# A minibinder against a DUF4279 domain-containing protein

The target, a DUF4279 domain-containing protein from Bacteroidota (possibly one domain of it): MGSCYELRISSDSDQKIAIESILGKSDGDPDFSWWRMVIEEDAPLFNEALPHFLNLLEHQIDELTLIGISADLISIWYLYAYEGQCNMEFGPDFTRRLGKLGVSLCISCWEK

The starting binder, 89 residues long: NPADDIPPAPPDPDVPGVTLRIRVTEDGIALVEGFDNDGDLQFPVPVPLLEDGSLRIRVVRATPDLPLDPDEPIGYLDDDDGELVPIKN

Co-folded model of the target and the binder:
């Protein structure tokens, strides 16, 4: 099992449909009520996943707010399968944009 | 309330790990919380971002048996003075 990045939005089923019209079809099990976008480590966008998620949110946060999705319902996830040491660094552009949006960064990590 | 961001287990449920939640204030403070496999919420540890605005995190306990000792931290954040700020379980 490898690493991935996810953009997660807590939602009910009606909100999920509205999010899909804004951000695209949810990844993963269609029976989940909440919405997610998954970028796996073999995807071309993997090394740019965090700026990609920030760009999406910055462009769409006003419309998400109109459908009842506030920033506290949004989280950016790094699911990190590490070898050796579990060390991570997030640069100043990311931390500033994350803070301005008011969304969470969540990290789950485990040893390969 | 699913908005509270206790994450689901990693995509493979046979590989439980450590979970952190991080928020950054507009004043440049990282509020860092750690969750064990039971999902217990800790109070956030406030740590200023590094001088350049970056955030560095080191996790030392990412196994199913965390924590073995409740007094040991699950990880650390770097600060500007070269100190390590513990992330408590």
């Amino acid at each position: 099992m490898g690493s991935c990045y996810e953009l997660r939005i807590s939602s009910d089923s009606d909100q999920k449909i509205a999010i899909e019209s804004i951000l695209g079809k949810s990844d993963g099990d269609p029976d989940f009520s909440w919405w997610r976008m998954v970028i796996e480590e073999d995807a071309p966008l993997f090394n740019e996943a965090l700026p990609h998620f920030l760009n999406l949110l910055e462009h769409q946060i006003d419309e998400l707010t109109l459908i009842g999705i506030s920033a506290d319902l949004i989280s950016i996830w790094y699911l990190y399968a590490y070898e050796g040491q579990c060390n991570m660094e997030f640069g100043p552009d990311f931390t500033r944009r994350l803070g301005k949006l008011g969304v969470s960064l969540c990290i789950s990590c485990w040893e390969k | 309330n699913p908005a509270d961001d206790i994450p689901p287990a990693p995509p493979d449920p046979d590989v439980p790990g450590v979970t952190l939640r991080i928020r950054v204030t507009e004043d440049g403070i990282a509020l860092v919380e750690g969750f064990d496999n039971d999902g217990d919420l800790q109070f956030p540890v406030p740590v200023p971002l590094l001088e350049d605005g970056s955030l560095r995190i080191r996790v030392v306990r990412a196994t199913p048996d965390l924590p073995l000792d409740p007094d040991e931290p699950i990880g650390y954040l770097d600060d500007d003075d070269g100190e390590l700020v513990p992330i408590k379980n």

The site centred on two target strands. Binder strand 1 paired through backbone hydrogen bonds with target Leu105, Ile107 and Cys109, while binder strand 4 paired with target Cys86, Met88 and Phe90. The binder's proline-rich N-terminal loop lay across target Trp77 and Trp110, and another loop met a target helix at Thr95.

All structures and binding outcomes here were predicted by computer, not measured. Each step mutated the best design so far, and residues belong to the binder unless marked as the target's.

## The N-terminal loop and neighbouring strands

Step 1 was Pro7Glu + Pro86Val. Pro7 had rested against target Trp77, while Pro86 had no stable contact with the target. The modelled interaction got stronger, and both mutations were carried forward. Glu7 formed a salt bridge with target Arg8, Ile6 took over the contact with target Trp77, and Val86 stayed off the interface. The rearranged loop may have helped, but its effect could not be separated from that of Val86.

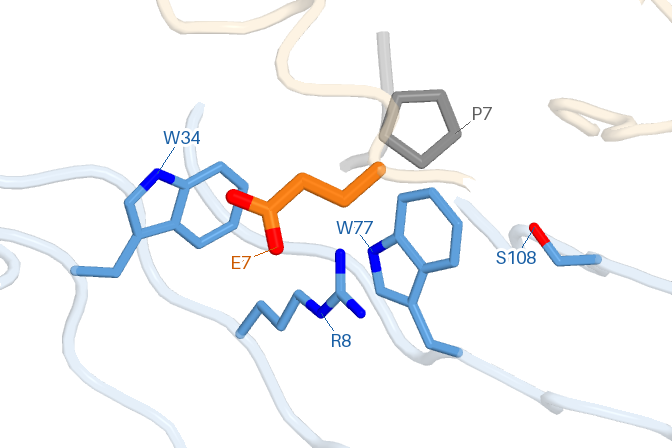
Pro7Glu near target Arg8, Trp34 and Trp77, with the old side chain gray, the new one orange and target residues blue. Only one of the repeated predictions is pictured each time, with dashes for its possible hydrogen bonds; the discussion ignores those that don't recur across predictions.

Step 2 was Ala9Trp + Thr19His + Arg21Ser. Ala9 had grazed target Ser108 and Trp110, Thr19 had touched target Trp77 and hydrogen-bonded to target Ser108, and Arg21 had lain against target Ser104 and Cys106. The variant came out behind in the prediction. Trp9 reached target Ser108 and His19 kept the hydrogen bond, but target Trp77 lost its contacts with positions 6 and 19, and the short Ser21 hardly reached the target. Thinner packing was a likely cause.

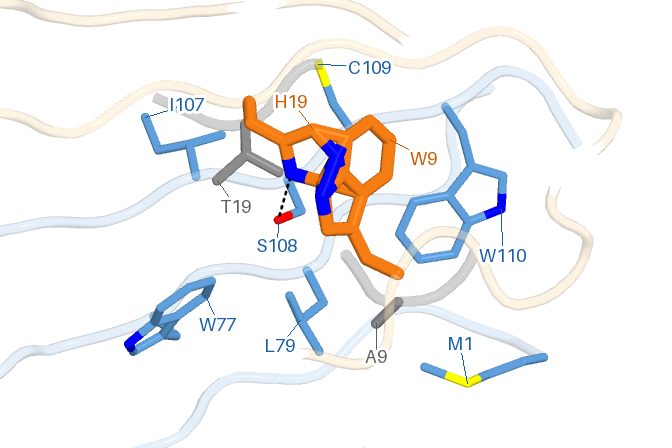
Thr19His and Ala9Trp with target Trp77, Ser108 and Trp110.

Step 3, Asp5Leu + Ser54Val + Arg58Asn, replaced residues that had touched target Trp34, Gly91 and Asn87, respectively. This design was predicted to bind more weakly. Leu5 met target Arg8 and Ser10, Val54 moved to target Glu89, and Asn58 only brushed the target strand. The new contacts perhaps failed to make up for the long arginine's packing.

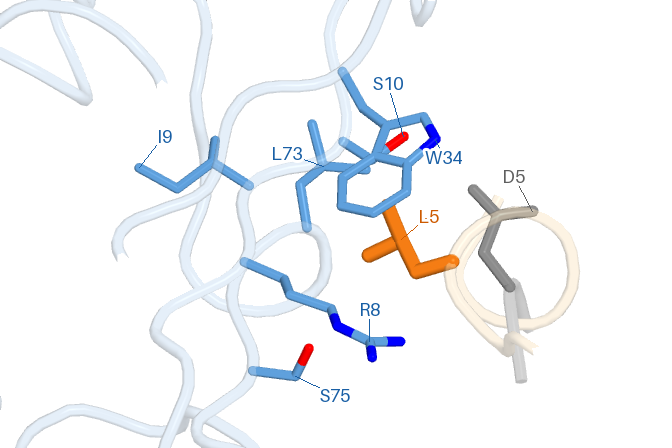
Asp5Leu with target Arg8, Ser10 and Trp34.

Step 4 was Glu7Val + Leu20Pro + Arg23Leu. Glu7 had paired with target Arg8, Leu20 had met target Ile107 through both backbone and side chain, and Arg23 had touched target Ser104. The modelled interaction got much weaker. The binder shifted, losing the salt bridge and the backbone bond from Val18 to target Cys109, although Pro20 still bonded to target Ile107. Proline lacks an amide hydrogen and fits strands poorly, so it probably distorted the pairing.

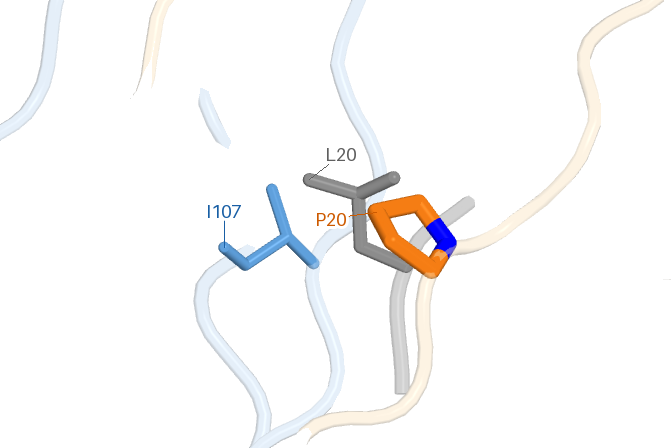
Leu20Pro beside target Ile107.

## The loop facing the target helix

Step 5 was Asp5Arg + Pro10Asp + Leu49Arg. The old residues had leaned on target Trp34, Trp110 and Thr95, in that order. Predicted binding weakened. None of the new side chains held a lasting contact, which suggested that charged groups were poor substitutes for the nonpolar surfaces of Pro10 and Leu49.

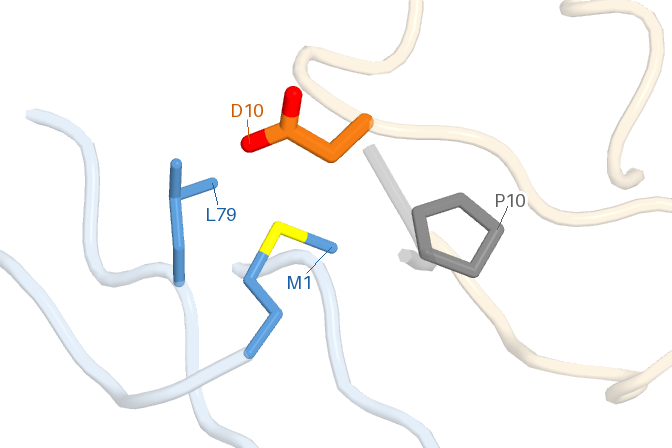
Pro10Asp with target Met1 and Leu79, the old binder overlaid on the new pose.

In step 6, Leu49Phe + Leu55Met changed the leucine against target Thr95 and the one bonded to the backbone of target Phe90. The pair came out behind in the prediction. Both contacts survived, and Met55 added packing against target Phe90, so the contacts did not explain the decline.

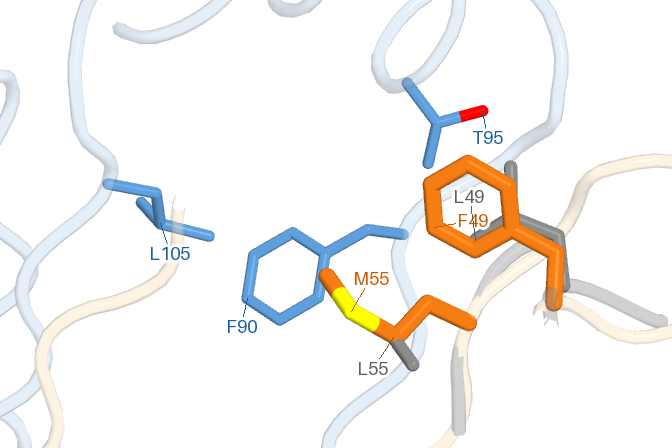
Leu55Met and Leu49Phe with target Phe90, Thr95 and Leu105.

Step 7 was Asp5Ile + Ile22Val + Leu49His. Asp5 had touched target Trp34 and Leu49 target Thr95, while Ile22 had both bonded to and nestled against target Leu105. The modelled interaction got weaker. Ile5 replaced Ile6 on target Trp77, Val22 kept that position's contacts, and His49 let go of the helix. Lost nonpolar surface at positions 22 and 49 may have contributed.

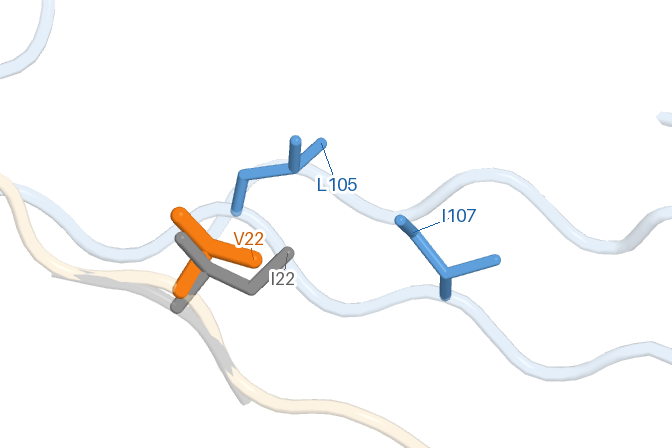
Ile22Val beside target Leu105 and Ile107.

## Along strand 1

Step 8, Arg21Tyr + Ile22Glu, altered neighbours that had together covered target Ser104, Leu105 and Cys106. The design was predicted to bind far more weakly. It could not be placed reliably on the target, so its contacts were unknown. One plausible cause was the cost of burying a carboxylate beside target Leu105.

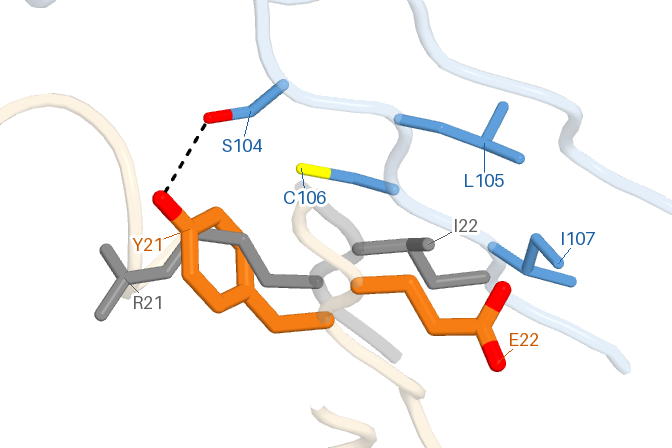
Ile22Glu and Arg21Tyr with target Ser104, Leu105, Cys106 and Ile107.

Step 9 was Val18Ile + Thr19Leu. Val18 had bonded to the backbone of target Cys109, and Thr19 had contacted target Trp77 and Ser108. Predicted binding was about the same, and neither mutation was kept. Ile18 now touched target Trp77 and Cys106, Leu19 paired with target Ile107, and Pro16 and Gly17 bonded to target Ser108. The strand seemed to have slipped into another, comparably good register.

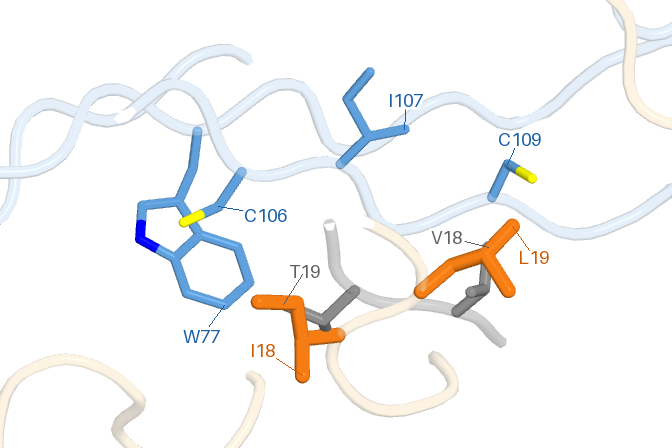
Val18Ile and Thr19Leu with target Trp77, Cys106, Ile107 and Cys109, the old binder overlaid on the new pose.

Step 10 was Ala9Arg + Ile22Phe. Ala9 had lightly touched target Ser108 and Trp110, and Ile22 had sat against target Leu105. The variant fell behind in the prediction. Arg9 gained a backbone hydrogen bond to target Ser108 but lay near target Arg8 and Arg36, while Phe22 extended its reach to target Ile107. Charge repulsion or crowding by the ring could have outweighed these additions.

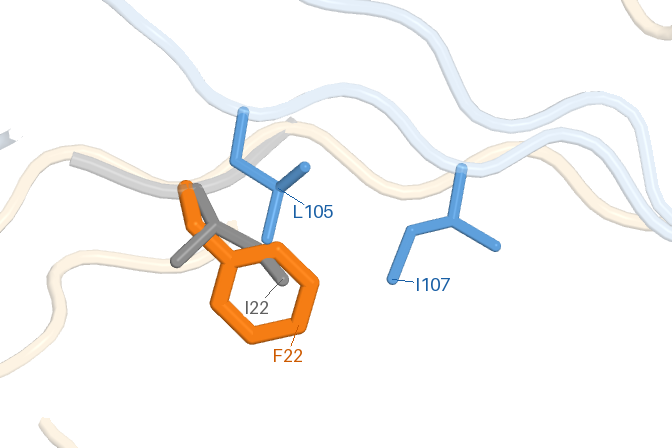
Ile22Phe beside target Leu105 and Ile107.

In step 11, Ile6Leu + Ile22Gln replaced the isoleucines lying on target Trp77 and Leu105. The modelled interaction became much weaker. Leu6 left the tryptophan and only skimmed target Asp72, and Arg61 lost a salt bridge to target Glu111. Gln22 retained its contacts, but as with glutamate, a polar group probably suited this nonpolar patch badly.

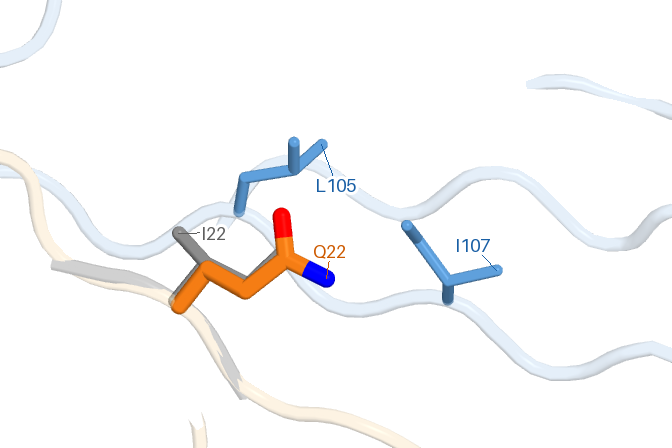
Ile22Gln beside target Leu105 and Ile107.

## The two paired strands and their rim

Step 12 was Asp52Asn + Ile57Tyr. Asp52 had grazed target Pro92, and Ile57 had held target Met88 through backbone and side chain. The design came out far behind in the prediction. Asn52 behaved as before, whereas Tyr57 spread onto target Ile107 and Cys109, and Val59 lost its contact with that cysteine. The bulky, polar-tipped ring likely crowded the space between the strands.

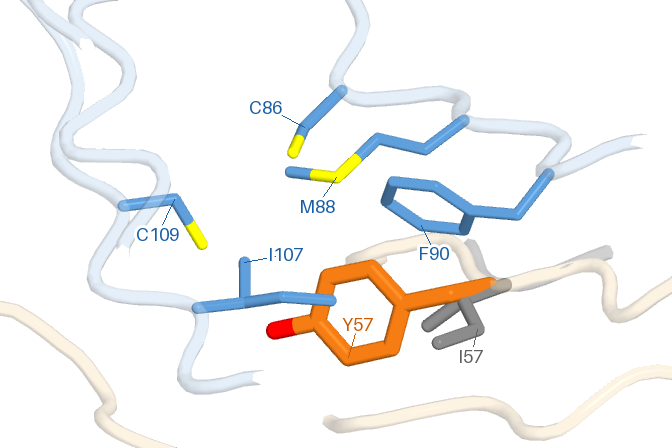
Ile57Tyr among target Cys86, Met88, Phe90, Ile107 and Cys109.

Step 13 was Glu7Trp + Ala9Phe + Val18Ile. Glu7 had bridged to target Arg8, Ala9 had brushed target Ser108 and Trp110, and Val18 had paired with target Cys109. The modelled interaction was essentially unchanged, and the best design so far stood. Trp7 found no stable partner, Phe9 met target Leu79, and Ile18 kept the backbone bond. The salt bridge was apparently either dispensable or offset by the new packing.

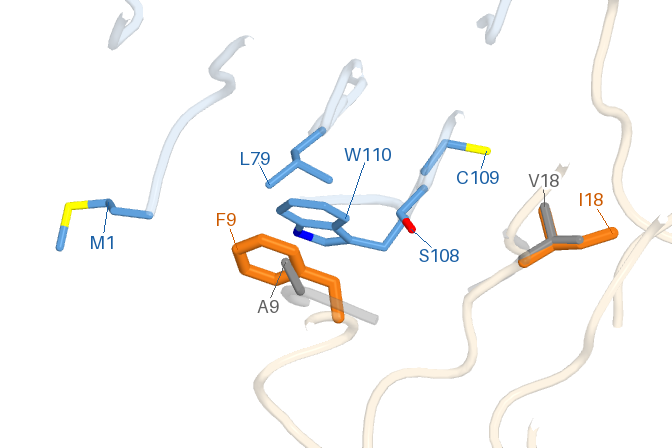
Val18Ile and Ala9Phe with target Leu79, Ser108, Cys109 and Trp110.

Step 14, Val18Phe + Leu20Asp, changed the residues paired with target Cys109 and Ile107. Predicted binding weakened sharply. Phe18 touched target Cys109 but lost the backbone bond, while Asp20 kept its bond but lost the side-chain packing. Frayed pairing and a charge beside target Ile107 were both plausible causes.

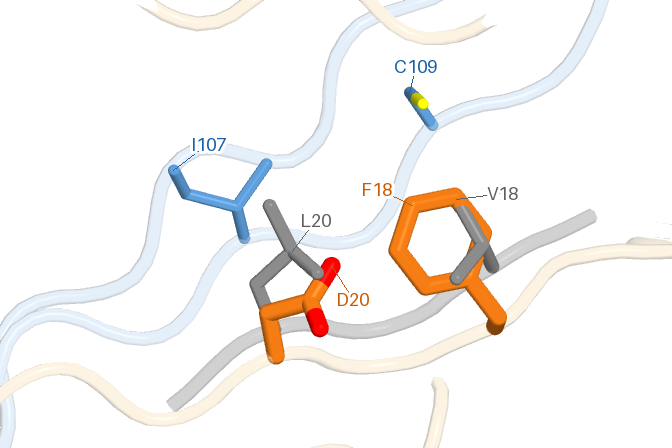
Leu20Asp and Val18Phe with target Ile107 and Cys109.

Step 15 was Asp5Glu + Glu26Pro. Asp5 had touched target Trp34, and Glu26 had no regular partner on the target. The variant came out level in the prediction and was not kept. Neither new residue held a contact, suggesting that the one with target Trp34 mattered little.

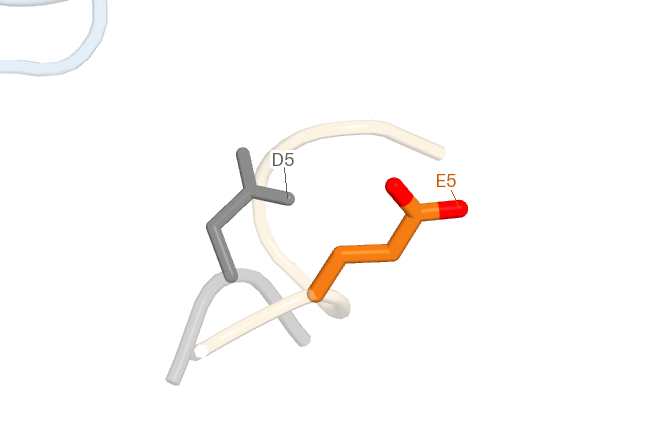
Asp5Glu, with the old binder overlaid on the new pose and no target residue near enough to draw.

Step 16 was Asp4Ala + Asp78Val + Lys88Leu. Neither aspartate had made lasting contact with the target, while Lys88 had touched and hydrogen-bonded to target Tyr82. This design was predicted to bind more tightly and became the best design so far. Ala4 and Val78 stayed off the interface, and Leu88 only grazed target Tyr82, so the contacts did not account for the gain.

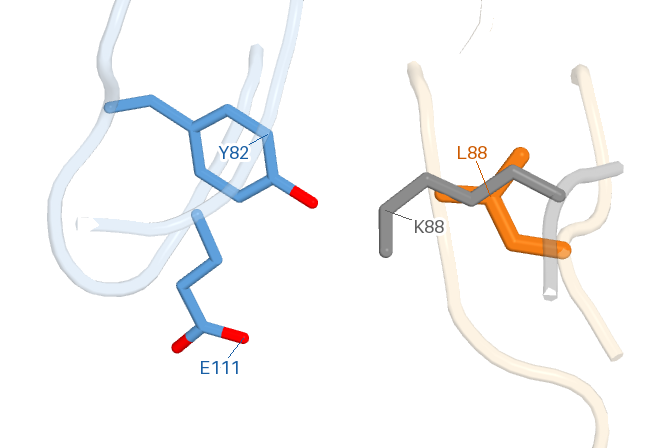
Lys88Leu with target Tyr82 and Glu111.

Step 17 was Glu7Asn + Arg21Val + Leu55Ile. By now Glu7 only brushed target Ser108, while Arg21 lay on target Cys106 and Leu55 paired with target Phe90. Predicted binding held about steady, and the mutations were not kept. Asn7 had no stable contact, Val21 still covered target Cys106, and Ile55 kept its bond and added packing. Both branched residues favour strands, which may explain why they were tolerated.

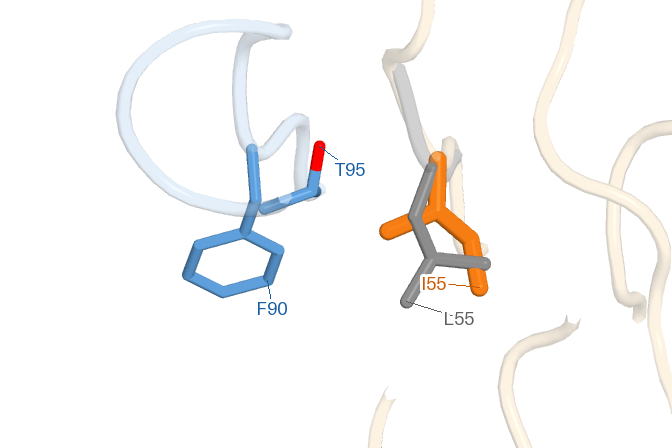
Leu55Ile with target Phe90 and Thr95.

## The whole interface

The best design overall came from step 16 and carried Asp4Ala + Pro7Glu + Asp78Val + Pro86Val + Lys88Leu. It was predicted to bind far more tightly than the start, and its interface was modelled with confidence.

Its sequence: NPAADIEPAPPDPDVPGVTLRIRVTEDGIALVEGFDNDGDLQFPVPVPLLEDGSLRIRVVRATPDLPLDPDEPIGYLVDDDGELVVILN

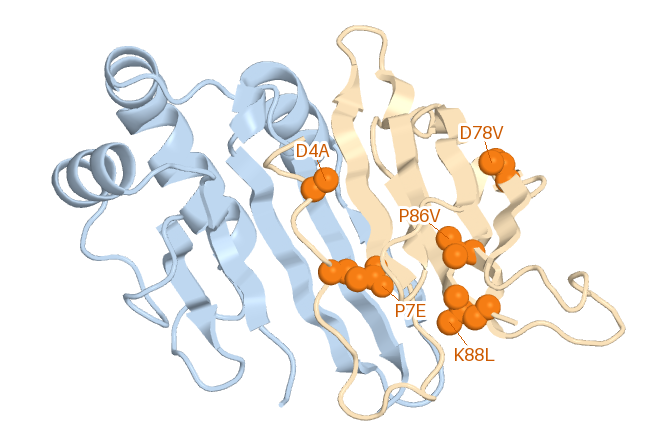
The final complex, with the target pale blue, the binder pale orange and side chains that differ from the start as orange spheres.

The predictions favoured a binder that paired with both target strands, through positions 18, 20 and 22 on one side and 55, 57 and 59 on the other. Medium-sized aliphatic side chains suited this core, particularly Leu20 by target Ile107, Ile22 by target Leu105 and Ile57 by target Met88, and isoleucine was tolerated at 18 and 55. Around the core, the favoured design kept Leu49 on target Thr95, Pro10 on target Trp110, Thr19 between target Trp77 and Ser108, and Arg56 in a salt bridge with target Glu89.

The predictions disfavoured variants with proline or aspartate at 20, polar residues at 22 or tyrosine at 57 most strongly. Those that resized Ile22 or replaced Leu49 also fell behind. Because every step combined mutations, these preferences remained inferences. Both predicted gains came from changes at or beyond the rim that left the paired strands intact.